The target was the conjugal transfer protein TraR from Micromonosporaceae.

Target sequence, possibly one domain of the protein: MLSRQDQLDALRAVLEEQFQRQTEELTELTVYSGDPERNGYDPHEIATRIATTRQTLAETTQALQRMAEGTYGRCEECQADIPVERLEIRPQARYCVACQRVRSA

Starting nanobody, numbered sequentially rather than by an antibody scheme: QVQLVESGGGLVQAGGSLRLSCAASGSISSIYITGWYRQAPGKQRELVAAIAGLGYKSYADSVKGRFTISRDNAKNTVYLQMNSLKPGDTAVYYCNLLATGGGRLGAYWGQGTQVTVSS

Computed backbone of the complex, before any changes:
Amino acid sequence: MLSRQDQLDALRAVLEEQFQRQTEELTELTVYSGDPERNGYDPHEIATRIATTRQTLAETTQALQRMAEGTYGRCEECQADIPVERLEIRPQARYCVACQRVRSA
Amino acid sequence: QVQLVESGGGLVQAGGSLRLSCAASGSISSIYITGWYRQAPGKQRELVAAIAGLGYKSYADSVKGRFTISRDNAKNTVYLQMNSLKPGDTAVYYCNLLATGGGRLGAYWGQGTQVTVSS
């Protein structure tokens, strides 16, 4: 049986892999956007992808920061444990289901 | 313009250590991520270690516990301390900087430094 801490440690590995992939993707997009030899590239589309990737990377980094601080997996509104099932779907989640529903309404 | 100069590579026996340095010069507004990549012959370049602007440090699984990335902001220099080196760490190591200058994100690369680990 995995403890909650064991499950959170497995999620750390997921987030660390996401950080690596998102950093590589952002770097590649940035090189691509600066290459004058690219034909047919849509500067608006690439700028949008860069902005999206920067936002996603920021969320991943913040989740990893919460792990380093010992607060990962705790709802930032009500302080209850976020269900592992929710974190398995969205490792960057900051709120439990109930608090997320209130914020989204 | 931003320039990156790597140093510290060389030939070392397995189990040995090397410290890579990457000194940045030029006009830098803010640093988003600094990273070390490596590329062995016949392989794709891979991210080995990165440090985000807020200080979060990330490592590839293959180097965790052996490599340490650090930053000296006063010198605009990033280091990679490589301990317990293995022949599989043999590669050209590249410093990469993602930084803004004039409001635009830019990617800057060093020329690379060879690391060779003999068995």

All structures and binding outcomes here came from computation, and none was measured.

## Candidate 1

The first candidate combined Tyr59His with Leu105Phe, and it came out ahead of the starting design in the prediction. In the binder's CDR3, Leu105 had rested against the target's Leu26 and Arg54. The broader phenylalanine ring kept both and also reached Thr30. In CDR2, Tyr59 had only grazed the target's Gln20, whereas His59 hydrogen-bonded to it through its backbone. Either edit could have supplied the gain, and both were carried forward in the new parent, the design on which the next edits were made.

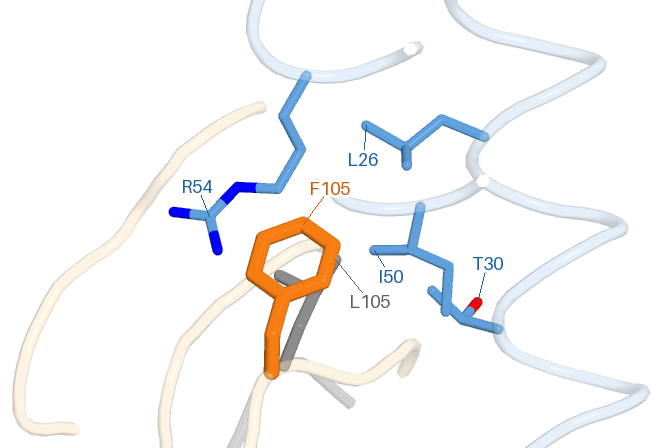
Leu105Phe is shown with the old side chain in gray, the new one in orange, and the target's Leu26, Thr30, Ile50 and Arg54 in blue. In every panel, a dashed line is a polar contact in that particular model; some don't hold up in repeat predictions, and the text doesn't count them.

## Candidate 2

With Ala50Val, Tyr56Arg and Phe105Ile, the design came out far behind the parent in the prediction. In the parent's CDR2, Ala50 and Tyr56 had both touched the target's Phe19, and Tyr56 also met its Leu64. The edited binder could not be placed reliably, so there were no new contacts to inspect. A charged arginine may have suited that hydrophobic patch poorly, although the binder had also lost its ring at 105.

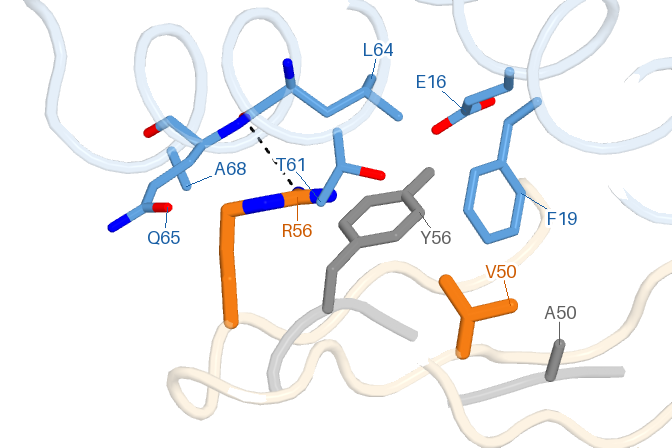
Tyr56Arg and Ala50Val are shown with target residues including Phe19, Thr61, Leu64 and Gln65.

## Candidate 3

Ala50Val appeared again, now with Phe105Tyr, and the pair came out behind in the prediction. The binder's Val50 added the target's Thr23 to its contact with Phe19. Tyr105 hydrogen-bonded to the target's Thr30 and stayed against Arg54, but left Leu26. The binder's Tyr32 also slipped off the target's Leu26 and Leu57. The new hydrogen bond may not have repaid the lost hydrophobic contact, and the parent stayed.

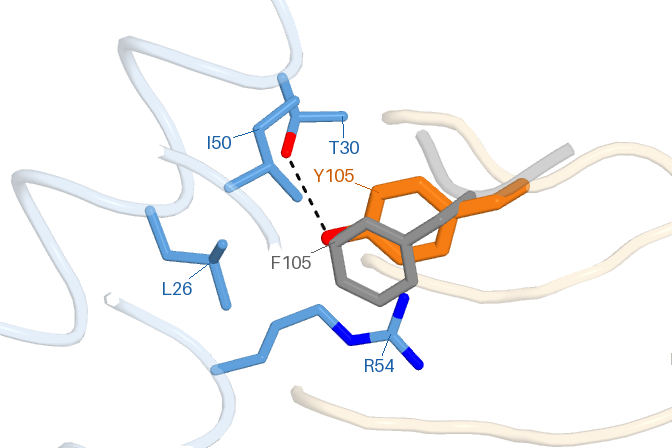
Phe105Tyr is shown beside the target's Leu26, Thr30, Ile50 and Arg54.

## Candidate 4

Tyr32Glu and Lys57Thr together came out ahead in the prediction. In CDR1, Tyr32 had lain against the target's Leu26, Arg54 and Leu57 and hydrogen-bonded to the backbone of Arg54. Glu32 exchanged all of that for a salt bridge, pairing its negative charge with the positive arginine. Its neighbour Ile33 shifted from the target's Thr23 to Phe19.

Binder position 57, in CDR2, made no lasting contact before or after. The salt bridge was therefore the likelier explanation, though it was not tested alone. Both edits entered the parent.

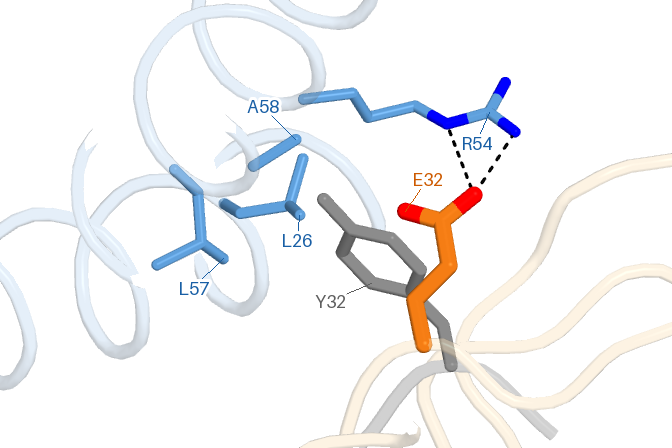
Tyr32Glu is shown with the target's Leu26, Arg54, Leu57 and Ala58.

## Candidate 5

Next came Ile33Leu, Leu54Met and Phe105Leu, which left the design behind the parent in the prediction. The binder's Phe105 had by now reached the target's Ile50, a contact that leucine lost. Leu33 traded the target's Phe19 for Thr23, and the binder's Ala50 left Phe19 as well. Met54 in CDR2, like the leucine before it, only brushed the surface. Thinner hydrophobic packing may have outweighed the gains elsewhere, which included a salt bridge from the binder's Lys64 to the target's Glu16.

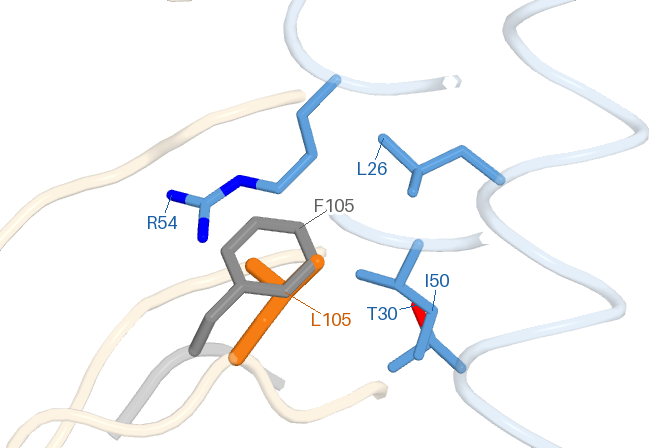
Phe105Leu is shown among the target's Leu26, Thr30, Ile50 and Arg54.

## Candidate 6

The candidate carrying Leu54Asn, Tyr56Ile and Thr100Ser came out ahead in the prediction. The binder's Leu54 had skimmed a polar stretch of the target, made up of Thr61, Gln62 and Gln65. Asparagine brought an amide suited to those surroundings, hydrogen-bonding to Gln65 and to the backbone of Thr61.

Ile56 kept the tyrosine's contacts with the target's Phe19 and Leu64 and added Gln65, while the binder's Ala52 settled against Thr61. In CDR3, position 100 remained marginal. The contacts suggested a better-fitting CDR2 without singling out an edit, and all three passed into the parent.

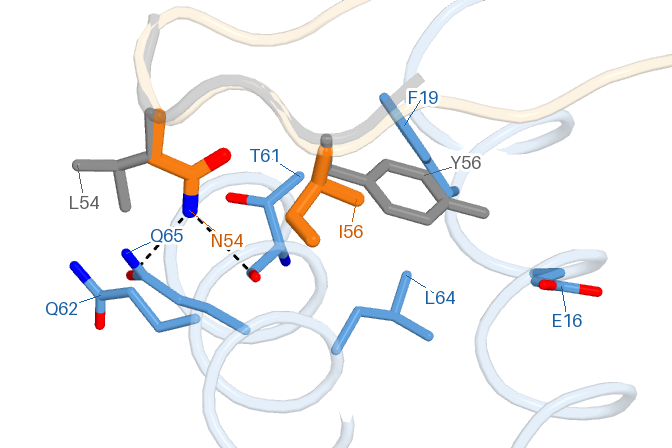
Tyr56Ile and Leu54Asn are shown with target residues including Phe19, Thr61, Leu64 and Gln65.

## Candidate 7

Ala50Leu with Gly106Ser came out about level with the parent in the prediction. The longer Leu50 reached beyond the target's Phe19 to Gln20 and Thr23. In the binder's framework, however, Tyr37 lost its hydrogen bond and packing with the target's Thr27, and Leu47 left Thr23. Gains and losses may have cancelled. Ser106 in CDR3 hardly met the target, much like glycine, and neither edit was kept.

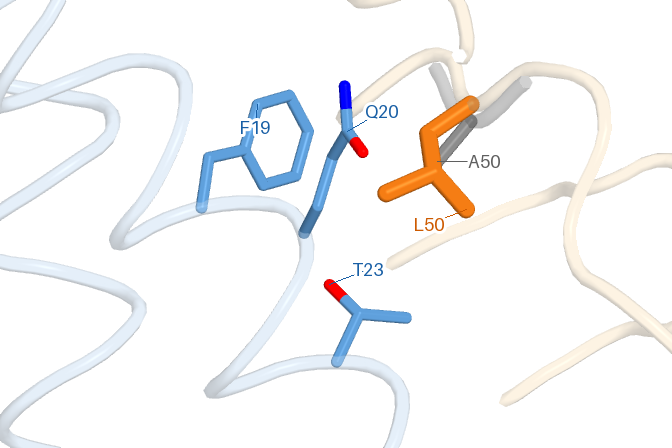
Ala50Leu is shown beside the target's Phe19, Gln20 and Thr23.

## Candidate 8

Ile33Val and Ser58Thr produced a near tie in the prediction. The smaller Val33 still reached the target's Phe19 and Leu57. In CDR2, Thr58 retained a hydroxyl and, like serine, hydrogen-bonded to the target's Gln20. A new hydrogen bond from the binder's Asn96 to the target's Thr27 brought no evident net benefit, and the parent was unchanged.

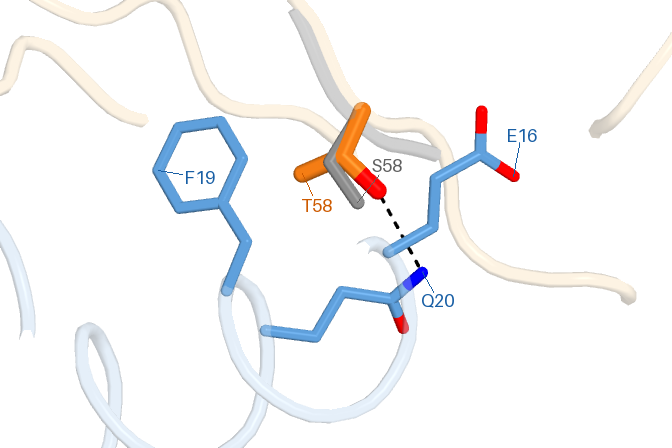
Ser58Thr is shown with the target's Glu16, Phe19 and Gln20.

## Candidate 9

When Ala50Leu was paired with Asn54Val, the design came out behind in the prediction. Leu50 made the same trade as in candidate 7, which had finished level, so suspicion fell on Asn54Val. Valine's side chain could not form the asparagine's hydrogen bonds to the target's Thr61 and Gln65, and it kept only a faint contact with Gln65.

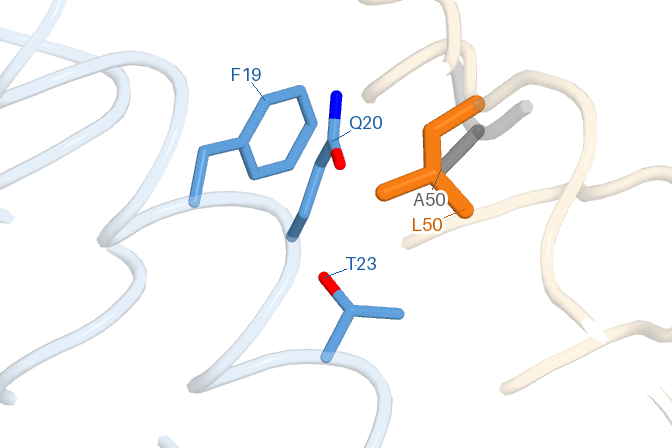
Ala50Leu is shown with the target's Phe19, Gln20 and Thr23.

## Candidate 10

Ile56Phe, Ser58Glu and Gly106Arg put this candidate far behind in the prediction. Phe56 held the target's Leu64 but lost Phe19 and Gln65. Glu58 gave up the hydrogen bond to the target's Gln20 and brought a negative charge close to its Glu16, while Arg106 found no stable partner. Charge repulsion and poorer CDR2 packing were both plausible causes.

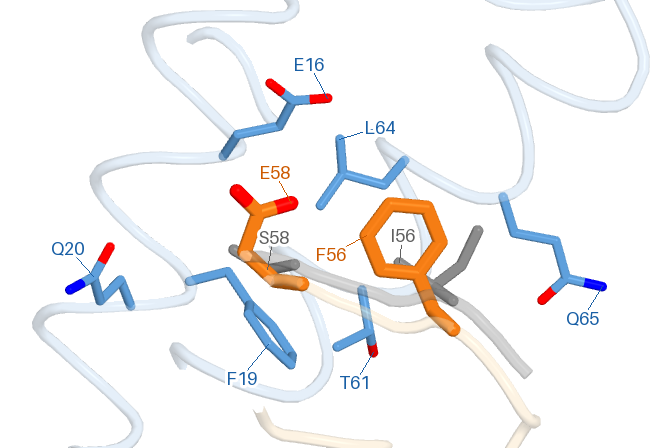
Ile56Phe and Ser58Glu are shown with target residues including Glu16, Phe19, Gln20 and Leu64.

## Candidate 11

The adjacent CDR3 edits Gly106Thr and Ala107Val came out roughly even with the parent in the prediction. Thr106 still only grazed the target's Thr30. Val107 kept the alanine's contact with Thr30 and added the target's Val31, but the binder's Trp109 lost that same residue. One side chain seemed to have taken over from another, and the edits were not retained.

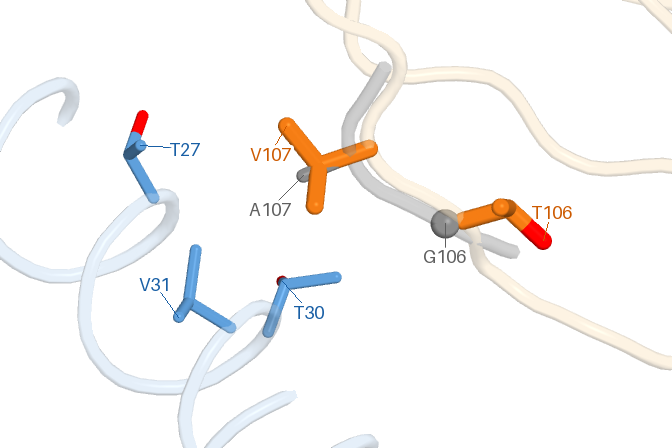
Ala107Val and Gly106Thr are shown beside the target's Thr27, Thr30 and Val31.

## Candidate 12

After Glu32Leu, Ile56Tyr and Phe105Leu, the prediction placed the design far behind. Leu32 still lay against the target's Arg54 but had no charge for a salt bridge. Tyr56 lacked the isoleucine's contact with the target's Gln65, and the binder's Asn54 lost its bond to the Thr61 backbone. Of the target patch under Phe105, leucine retained only Leu26. With all three loops affected, the cost may well have been shared.

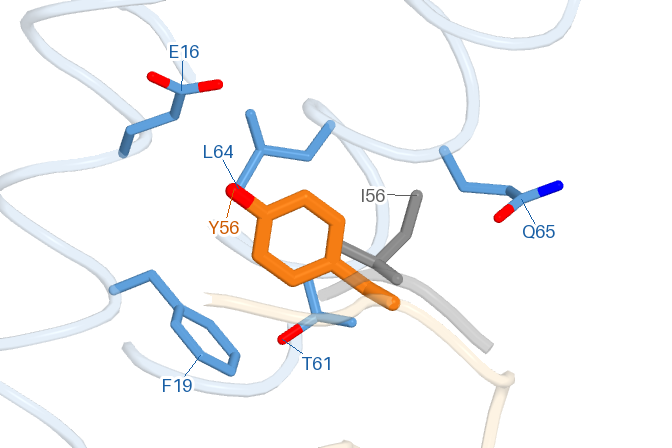
Ile56Tyr is shown with the target's Glu16, Phe19, Thr61, Leu64 and Gln65.

## Candidate 13

The combination of Ala52Pro, Ser58Gly and Gly106Pro came out far behind in the prediction. Pro52 touched the target's Phe19 where alanine had met Thr61. Gly58, lacking a side chain, lost the hydrogen bond to the target's Gln20 and most of the contact with Phe19. Pro106 lost the glycine's light touch on the target's Thr30. The missing hydroxyl probably mattered, though the rigid prolines could also have strained their loops.

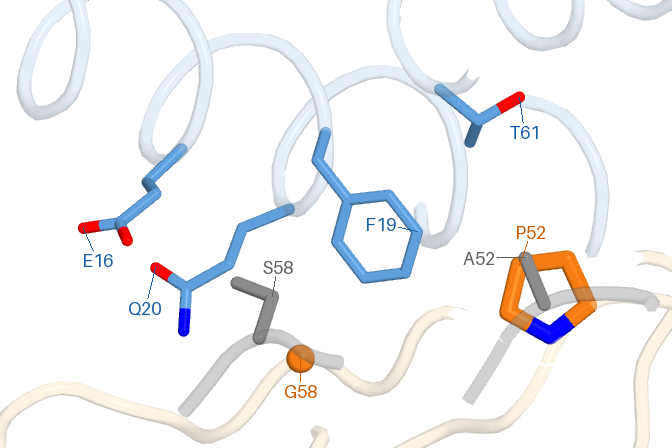
Ser58Gly and Ala52Pro are shown with the target's Glu16, Phe19, Gln20 and Thr61.

## Candidate 14

Ile56Val and Gly106Ala left the design about level in the prediction. Valine, branched like isoleucine but shorter, preserved the contacts with the target's Phe19, Leu64 and Gln65 and added Thr61. Ala106 stayed at the fringe of the interface. Either branched residue appeared to fit binder position 56, and the parent stood.

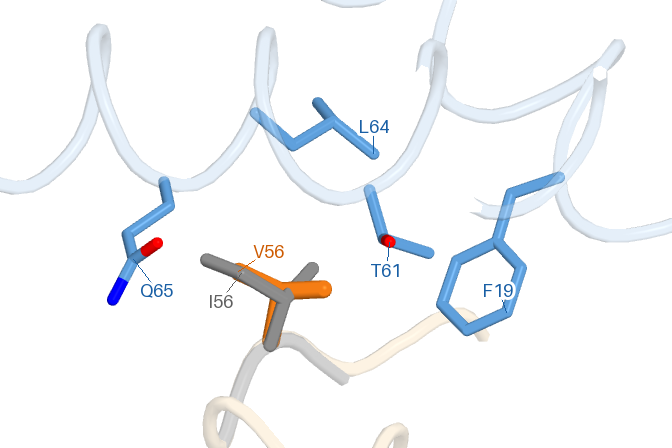
Ile56Val is shown among the target's Phe19, Thr61, Leu64 and Gln65.

## Candidate 15

With Asn54Gln and Leu98Phe, the candidate came out behind in the prediction. Gln54 offered the same amide on a longer arm and still touched the target's Gln65, but the hydrogen bonds disappeared. In CDR3, Phe98 added the target's Thr30 to the leucine's contacts with Leu26 and Thr27. Meanwhile, the binder's Ile56 left the target's Phe19. The amide's exact reach may have mattered, although disruption by the larger ring could not be excluded.

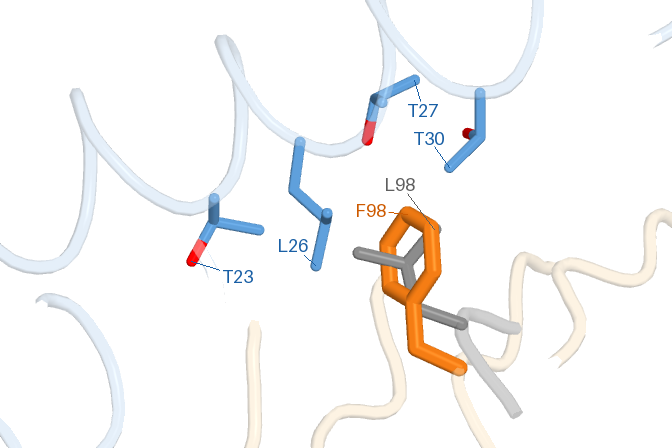
Leu98Phe is shown beside the target's Thr23, Leu26, Thr27 and Thr30.

## Candidate 16

Glu32Tyr, Asn96Ser and Phe105Gln came out far behind the parent in the prediction. Tyr32 replaced the salt bridge to the target's Arg54 with a hydrogen bond and packing. The polar Gln105 kept the target's Arg54 but lost Leu26, Thr30 and Ile50. In CDR3, Ser96 lost what had been only a slight contact with the target's Thr27. Removing both the charge pair and the hydrophobic ring likely explained much of the drop.

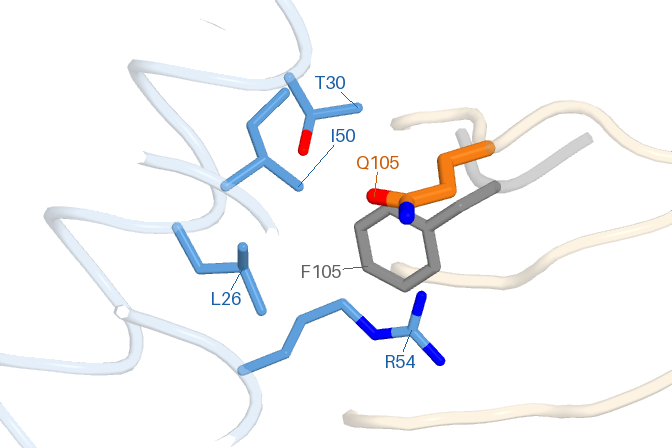
Phe105Gln is shown with the target's Leu26, Thr30, Ile50 and Arg54.

## The resulting design

The best design overall was candidate 6, which came out far ahead of the starting nanobody in the prediction and had a confidently modelled interface. It carried Tyr32Glu, Leu54Asn, Tyr56Ile, Lys57Thr, Tyr59His, Thr100Ser and Leu105Phe.

Final sequence: QVQLVESGGGLVQAGGSLRLSCAASGSISSIEITGWYRQAPGKQRELVAAIAGNGITSHADSVKGRFTISRDNAKNTVYLQMNSLKPGDTAVYYCNLLASGGGRFGAYWGQGTQVTVSS

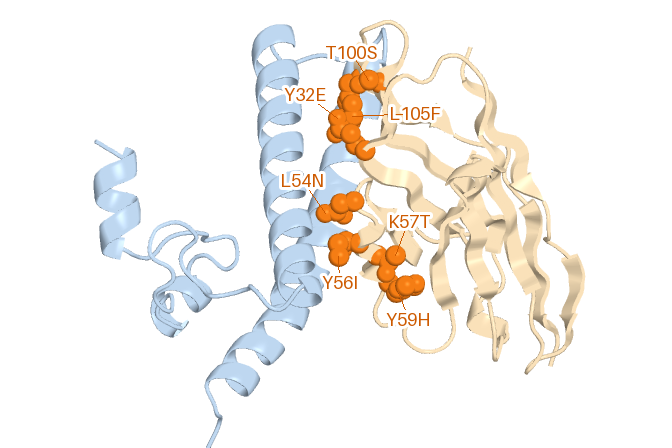
The whole final complex is shown with the target in pale blue, the binder in pale orange, and the side chains that differ from the start as orange spheres.

## What the predictions favored

On this helical surface, the predictions favored hydrophobic packing bordered by well-placed polar groups, although edits always came in combination and each preference was an inference. At binder position 105, they favored phenylalanine across the target's Leu26, Thr30, Ile50 and Arg54. At 33 and 56, isoleucine or valine suited the region around the target's Phe19, Leu57 and Leu64. The preferred polar residues were glutamate at 32 for the target's Arg54, asparagine at 54 for its Thr61 backbone and Gln65, and serine or threonine at 58 for its Gln20.

The binder's unchanged residues also carried the interface. Its framework Tyr37, Leu47 and Lys64 bonded to the target's Thr27, Glu24 and Glu16, respectively, while its Leu98, Ala107 and Trp109 covered the target's helix face from Leu26 to Val31.

Extra bulk at binder positions 50, 106 and 107 brought no predicted benefit. The predictions favored avoiding arginine or aromatic rings at 56, glutamate or glycine at 58, and replacements for Glu32, Asn54 or Phe105.